Engineer: The target is a pentraxin family member from teleost fish: MRSRRIFSSVTPDLPLSLSSFTVCLWAKPVSVSNRTVLFSYGTKRNPYEIQLLLSGTRALFTVGGEAHLVEARGVVKGGGVWTHLCGAWSSEQGIASLWADGHRVAYTPGVAEGHMLPDGGSLQLGQEKNDGGMPGFEGGFDAKLAFAGKMTGVNMWDRVLTEEEISQLALQDGEGCEQRGNVVGWGLTEIVPHGGAQFIN

The starting nanobody, numbered sequentially like the target, is: QVQLQESGGGLVQPGGSLRLSCAASGDVSKINLVGWYRQSPGKQRELVATISSSGGTNHVYSVKGRFTISRENAKNAWYLQMNSLKPEDTGVYYCHAAYGFREKSWGQGTQVTVSS

Computed backbone of the complex, before any changes:
Amino acid sequence: MRSRRIFSSVTPDLPLSLSSFTVCLWAKPVSVSNRTVLFSYGTKRNPYEIQLLLSGTRALFTVGGEAHLVEARGVVKGGGVWTHLCGAWSSEQGIASLWADGHRVAYTPGVAEGHMLPDGGSLQLGQEKNDGGMPGFEGGFDAKLAFAGKMTGVNMWDRVLTEEEISQLALQDGEGCEQRGNVVGWGLTEIVPHGGAQFIN
Amino acid sequence: QVQLQESGGGLVQPGGSLRLSCAASGDVSKINLVGWYRQSPGKQRELVATISSSGGTNHVYSVKGRFTISRENAKNAWYLQMNSLKPEDTGVYYCHAAYGFREKSWGQGTQVTVSS
């Protein structure tokens, strides 16, 4: 049975009142022909606090609202192929960066400079929160934006990881506890799948 | 599976050059990222340089300007050109390939010795 609400909700290990972060994950989309959301965090006031998504072979990263889009072209190799993706941001100077397969593919200052992420929102994998005015369970879902494929190794830190750290994550050469995020740690943090979503552990 | 075999190590004087090669076989089209590592005597294995499937490269600070990672797609081979070698570059050099979540391979290593 196919559900238009295939996603996972995440209960972070730390409050999302953050002035910096890094989020990393592995994604293996079925197809690159559609726009699809990998990671999203939003509140009632701002449904687009953090968004990491794919559009064709491009990766898109937003912090603090839709106006703060960071894009990297040609980073996804194709459907059925794994890509390691990271988005990192610091409120100081508003530095946002995108990373694909261990290498920086976008770097943009002035993204939501001075912004503090608010706690109390909804953190989800594989679904955009698009209910304009209400963070909600299943409102505002658009199946065309839902991720179809496999996603794993989702980690989030309350700091900007170094180039070496991101390279080691993509090489899968780090030690177990050092490869897990302190805000979201894959294999430790509570993640609840919905509509037949699957974890690859 | 991806299998990796390093070659090109040896004994060289300080200031000399070597080129390491890493040949891959098996599911090579899946490779996301290749890294060269080294392990000096009594130390942990450390990353030296990386190259992605899109051709992006990184080098650690201690080798930047002296070492260059590269690839030759027609041969499924990756190289580490090492110039201006120093005694502290001595160690076993390993090729590493990541080709998907929990899918990675190491080569057996090739010895590089820099001594006068």

Analyst: Every structure and binding outcome here is computed, not measured.

Engineer: The first step changes the binder's phenylalanine 101 to isoleucine, in CDR3. Does the variant lose affinity?

Analyst: Yes, it is predicted to. Phe101 rests against the target's Trp26, Trp82, Thr152 and Asn201. Isoleucine gives up Asn201 and reaches Asp173 instead. A branched side chain probably fits this tryptophan-lined patch less well than a flat ring.

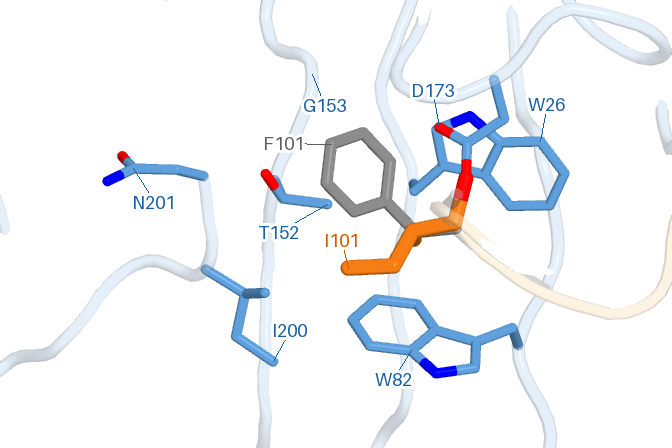
Phenylalanine 101 to isoleucine near target Trp26, Trp82 and Thr152, with the old side chain gray, the new one orange and target residues blue. The close-ups each come from a single predicted structure, whose polar contacts are dashed; the discussion ignores those that don't recur across predictions.

Engineer: Do isoleucine 51 to valine, glycine 100 to leucine and phenylalanine 101 to glycine together weaken or strengthen binding?

Analyst: They weaken predicted binding sharply, leaving no reliable pose. In the parent sequence, Ile51 only grazes the target's His103, while Gly100's backbone hydrogen-bonds to target Gln172. Losing the ring at 101 is a plausible cause, but the changes can't be separated.

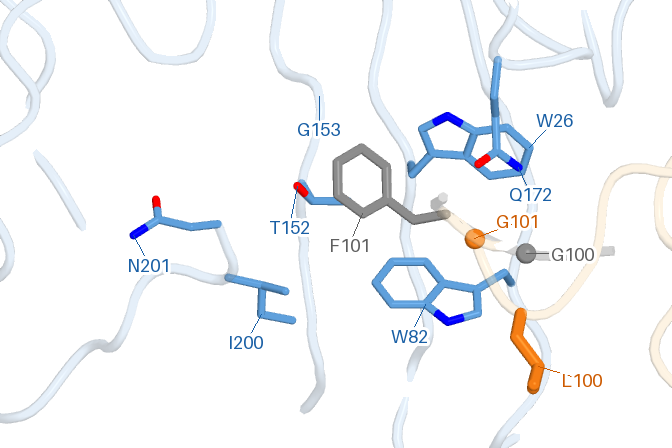
Phenylalanine 101 to glycine and glycine 100 to leucine, with target Trp26, Trp82 and Gln172.

Engineer: Does binding survive phenylalanine 101 to histidine intact?

Analyst: Yes, it is modelled as about the same. Histidine loses the target's Trp82, but keeps Trp26, Thr152 and Asn201 and hydrogen-bonds to that asparagine's backbone. The new bond may offset the smaller ring. The parent sequence keeps phenylalanine.

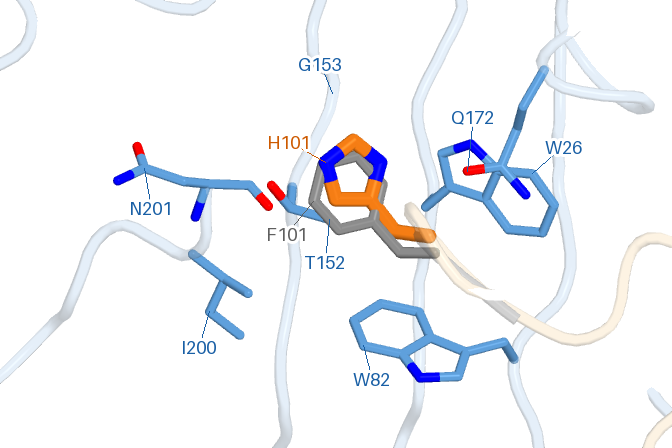
Phenylalanine 101 to histidine, with target Trp26, Thr152 and Asn201.

Engineer: Is phenylalanine 101 to tyrosine better, worse or a tie?

Analyst: Better, by prediction, and it becomes the parent sequence. Tyrosine keeps phenylalanine's partners and adds the target's Ile200, although the binder's Thr50, Ser52 and Gly56 lose contacts with target His103. The patch seems to suit a full ring with a little extra reach.

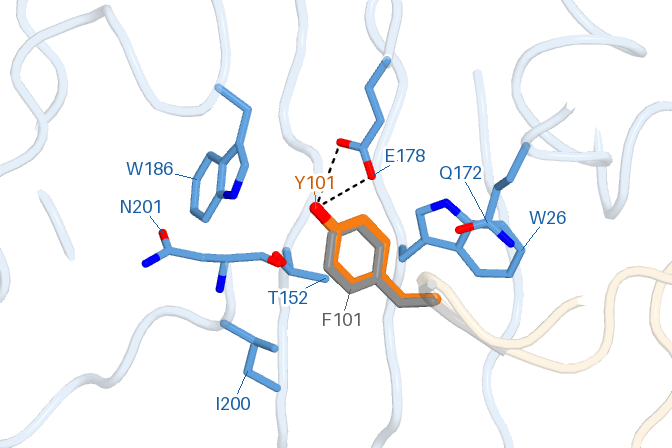
Phenylalanine 101 to tyrosine, with target Trp26, Thr152, Ile200 and Asn201.

Engineer: Do serine 53 to asparagine, glycine 56 to serine and glycine 100 to arginine cost affinity?

Analyst: Yes, the predicted loss is large, with no dependable pose. Ser53 and Gly56 only skim the target, whereas Gly100's backbone bonds to target Gln172. Both replacements of Gly100 accompany a lost pose, so the loop may need glycine's flexibility, though neither comes alone.

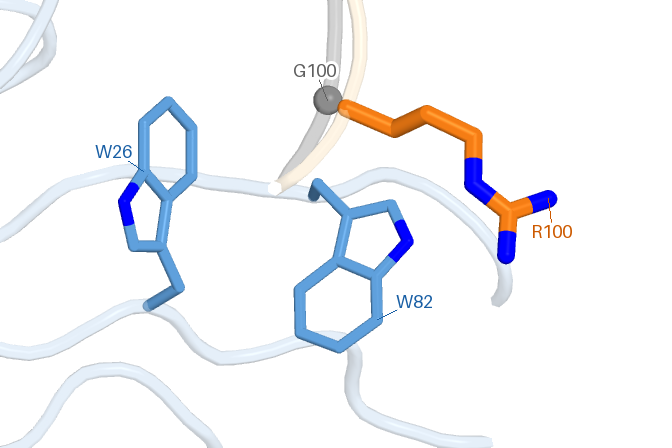
Glycine 100 to arginine, with target Trp26 and Trp82.

Engineer: Do threonine 50 to isoleucine, glycine 56 to aspartate and alanine 98 to glycine weaken or strengthen binding?

Analyst: They weaken it greatly in the model. Ile50 and Asp56 both engage the target's His103, from positions that were marginal. But Gly98 loses alanine's contact with target Leu171, and Tyr101 slips off target Trp82. Those CDR3 losses may outweigh the CDR2 gains.

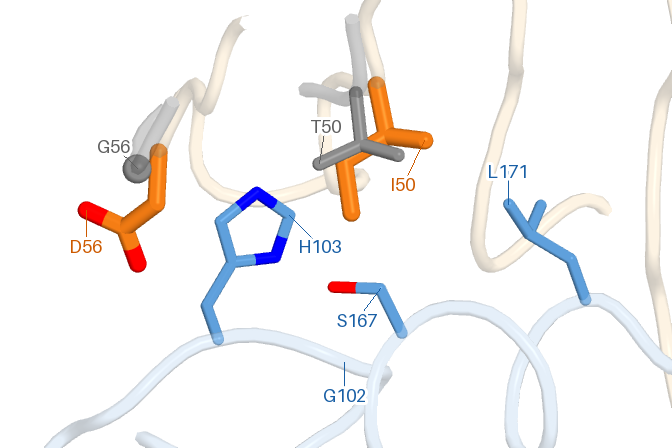
Threonine 50 to isoleucine and glycine 56 to aspartate, with target His103, Ser167 and Leu171.

Engineer: Does binding come through leucine 33 to isoleucine, serine 54 to isoleucine and alanine 98 to asparagine intact?

Analyst: Yes, and it is predicted to improve, so all three enter the parent sequence. Ile33 keeps the target's Ala170 and Leu171 but leaves Asp101. Ile54 leans on target His103, which serine hardly reached. Asn98 keeps alanine's contact with Leu171, adds target Trp26, and hydrogen-bonds to Gln172 and the Ala170 backbone. The binder's Asn32 also switches its hydrogen bonding to target Lys77. A small amide seems well suited to the exposed backbone at the end of the target's helix, but no single change can take the credit.

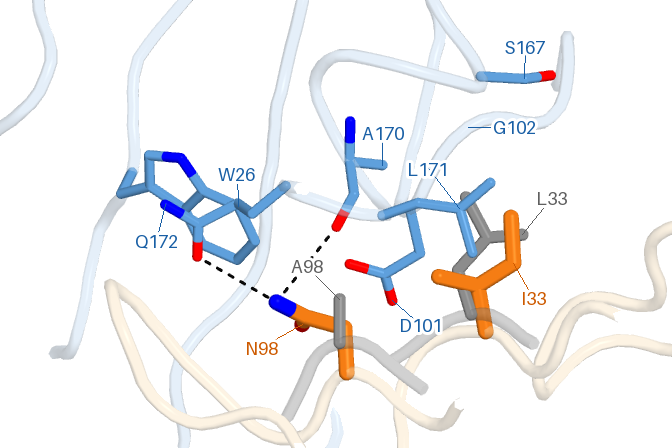
Leucine 33 to isoleucine and alanine 98 to asparagine, with target Trp26, Ala170, Leu171 and Gln172.

Engineer: How would you tag glycine 35 to threonine, isoleucine 54 to arginine and arginine 102 to leucine: better, worse or tie?

Analyst: Worse, by a wide computed margin. Position 35 stays marginal. Arg54 leaves the target's His103 for Val75, Val105 and the backbone of Arg73 and Gly74. Leu102 keeps the backbone bond to target Gln172 but loses Phe141. The binder's Leu47 and His96 also stop resting against target Leu171, suggesting that the new contacts come at the center's expense.

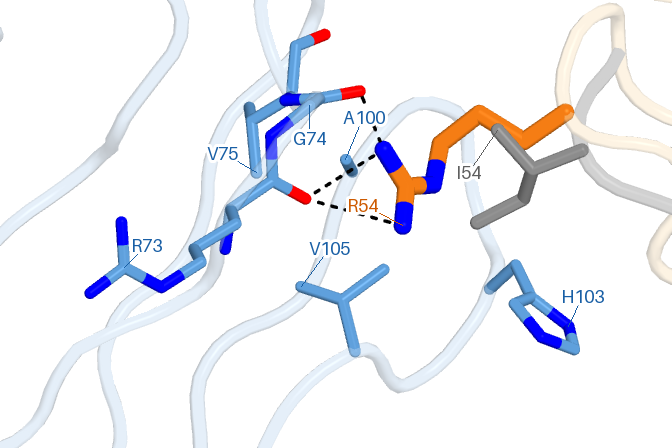
Isoleucine 54 to arginine, with target Arg73, Gly74, Val75, His103 and Val105.

Engineer: Is affinity lost with valine 34 to alanine, glycine 35 to alanine and asparagine 98 to tyrosine?

Analyst: Yes, the expected drop is large. Positions 34 and 35 lose their faint contact with the target's Leu171. Tyr98 touches that leucine and bonds to its backbone, but gives up asparagine's links to target Trp26, Ala170 and Gln172. The ring may be too bulky here, though the alanines could also disturb the binder's fold.

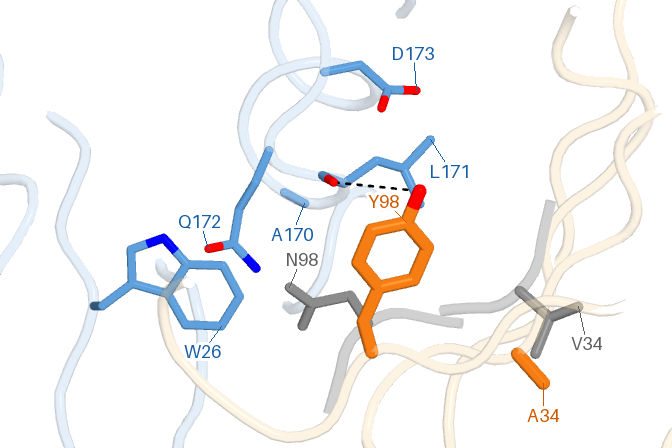
Asparagine 98 to tyrosine and valine 34 to alanine, with target Trp26, Ala170, Leu171 and Gln172.

Engineer: Is binding weaker or stronger with glycine 35 to aspartate, tyrosine 101 to lysine and glutamate 103 to asparagine?

Analyst: Far weaker in the prediction, with no trustworthy pose. The binder's Gly35 and Glu103 scarcely meet the target, while Tyr101 lies against target Trp26, Trp82, Asp142 and Thr152. Losing that ring could be responsible, as could putting a charge close to target Leu171.

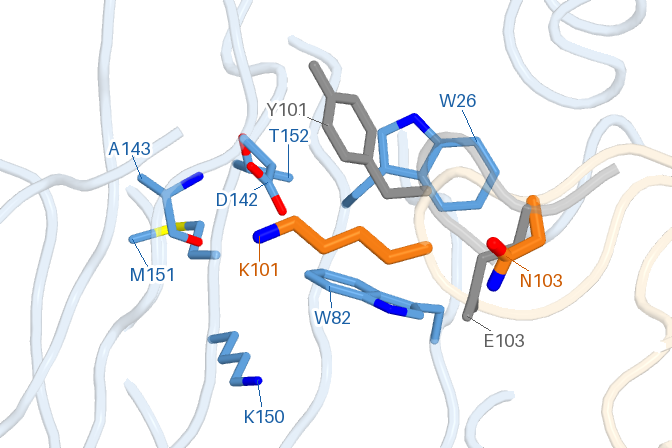
Tyrosine 101 to lysine and glutamate 103 to asparagine, laid onto the parent sequence's pose, with target Trp26, Trp82, Asp142 and Thr152.

Engineer: Does binding survive asparagine 58 to arginine intact?

Analyst: Yes, and predicted binding improves, making this the parent sequence. Asn58, in CDR2, hydrogen-bonds to the target's Glu163. Arginine lies along that glutamate and bonds to Ser167 instead, while the binder's Thr50 settles against target Leu171. A long, positive side chain plausibly suits this acidic stretch of helix.

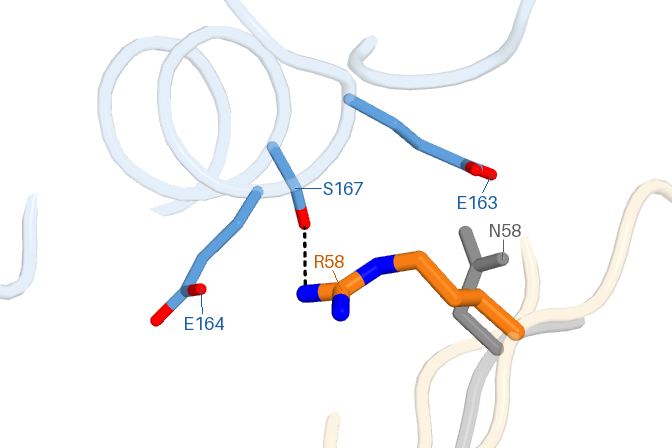
Asparagine 58 to arginine, with target Glu163, Glu164 and Ser167.

Engineer: Better, worse or tie for lysine 30 to serine, serine 52 to threonine and glycine 56 to tyrosine?

Analyst: Worse, as modelled. Position 30 stays peripheral. Tyr56 gains contact with the target's His103 and Val105, but Thr52 has less hold on His103 than serine did. The binder's Tyr37 also loses its bond to target Asp173, and His96 its contact with Leu171. The changes may nudge the binder out of position.

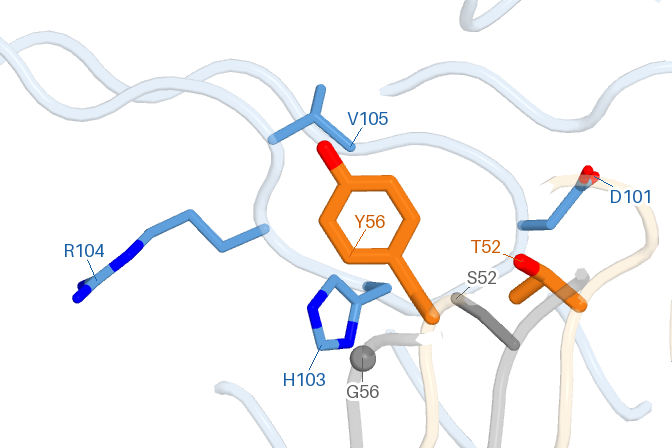
Glycine 56 to tyrosine and serine 52 to threonine, with target His103 and Val105.

Engineer: Does the asparagine 32 to isoleucine variant lose affinity?

Analyst: Yes, a loss is predicted. Asn32, in CDR1, hydrogen-bonds to the target's Lys77 and touches Asp101. Isoleucine can't make that bond and turns to target Trp26 and Trp82, while the binder's Asn98 loses contact with Trp26 and Leu171. Between those charged target residues, a polar side chain appears the better fit.

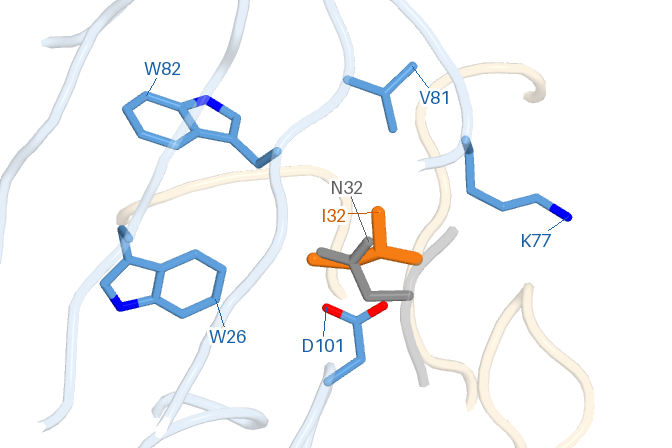
Asparagine 32 to isoleucine, with target Trp26, Lys77, Trp82 and Asp101.

Engineer: Does tyrosine 99 to leucine weaken or strengthen binding?

Analyst: It weakens computed binding. Tyr99 has no lasting target contact and leucine only brushes target Trp82, so direct contacts don't explain it. The binder's Asn32, His96 and Asn98 lose links to target Lys77, Leu171 and Trp26 respectively, so tyrosine may help hold the loops in shape.

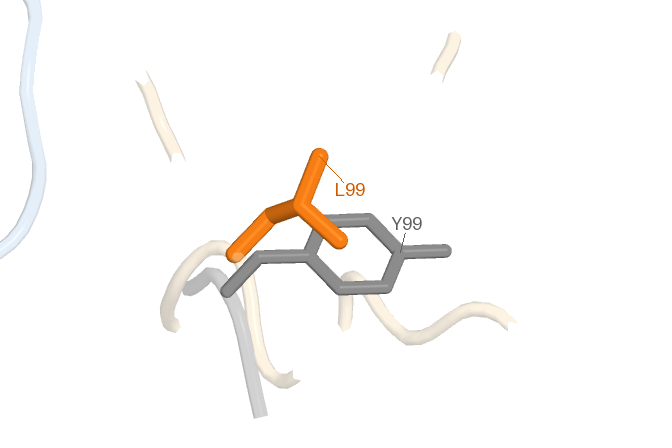
Tyrosine 99 to leucine, with no target residue near enough to draw.

Engineer: Does binding stay intact with serine 29 to aspartate?

Analyst: Yes, it is predicted to hold about level. Both side chains only graze the target's Lys77, probably too loosely for the added charge to matter. The parent sequence keeps serine.

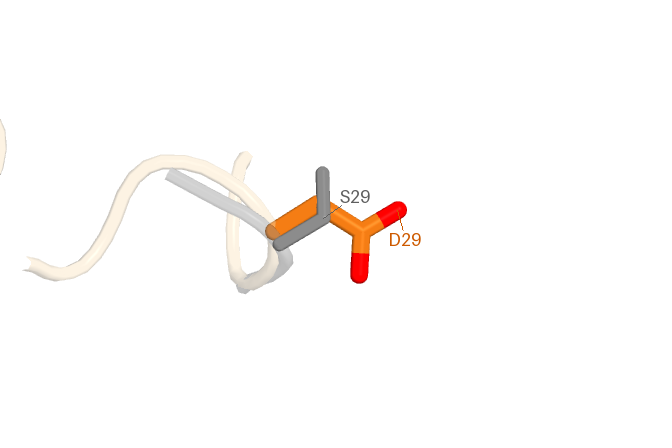
Serine 29 to aspartate, with no target residue in drawing range.

Engineer: And glycine 56 to isoleucine: better, worse or tie?

Analyst: A predicted tie, so glycine stays. Ile56 sits against the target's His103 and bonds to it through its own backbone, where glycine hardly made contact. Extra contact at this edge seems to buy little.

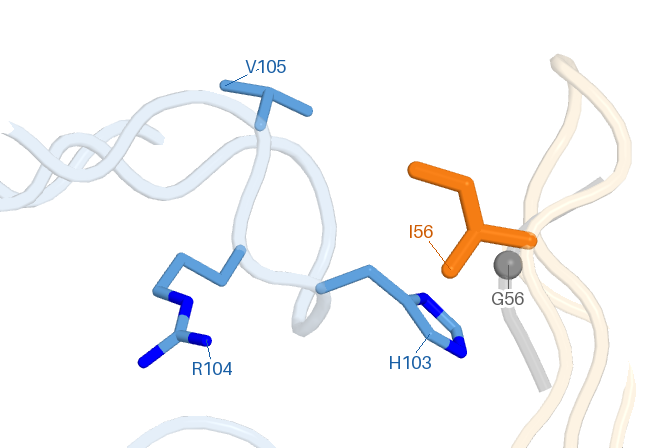
Glycine 56 to isoleucine, with target His103, Arg104 and Val105.

Engineer: Which design comes out best overall?

Analyst: The one carrying leucine 33 to isoleucine, serine 54 to isoleucine, asparagine 58 to arginine, alanine 98 to asparagine and phenylalanine 101 to tyrosine. It is predicted to bind far better than the start, with a confidently modelled interface.

Its sequence is: QVQLQESGGGLVQPGGSLRLSCAASGDVSKINIVGWYRQSPGKQRELVATISSIGGTRHVYSVKGRFTISRENAKNAWYLQMNSLKPEDTGVYYCHANYGYREKSWGQGTQVTVSS

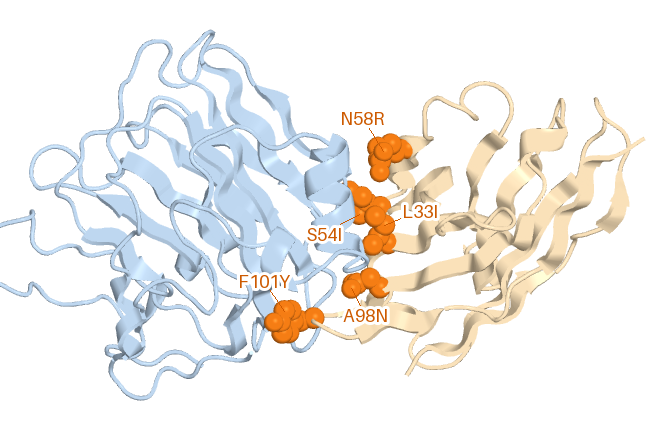
The whole final complex, with the target pale blue, the binder pale orange and side chains that differ from the start as orange spheres.

Engineer: What does this target want from a binder?

Analyst: The predictions favor enclosing the target's Leu171 with the binder's Ile33, Leu47, Thr50, His96 and Asn98, backed by hydrogen bonds: Asn98, Arg102 and Lys104 to target Gln172, and Tyr37 to target Asp173. They favor a ring at binder position 101, tyrosine best among those tried, against target Trp26 and Trp82. They also favor arginine at 58 beside target Glu163 and Ser167, polar asparagine at 32 near target Lys77, and keeping Tyr99 despite its lack of direct contact.

They disfavor aliphatic replacements at 32, 99 and 101, and give no reward for added contact with target His103 from position 56. Replacing the binder's Gly35 or Gly100, or putting glycine or tyrosine at 98, also looks risky, though that evidence comes only from combined changes.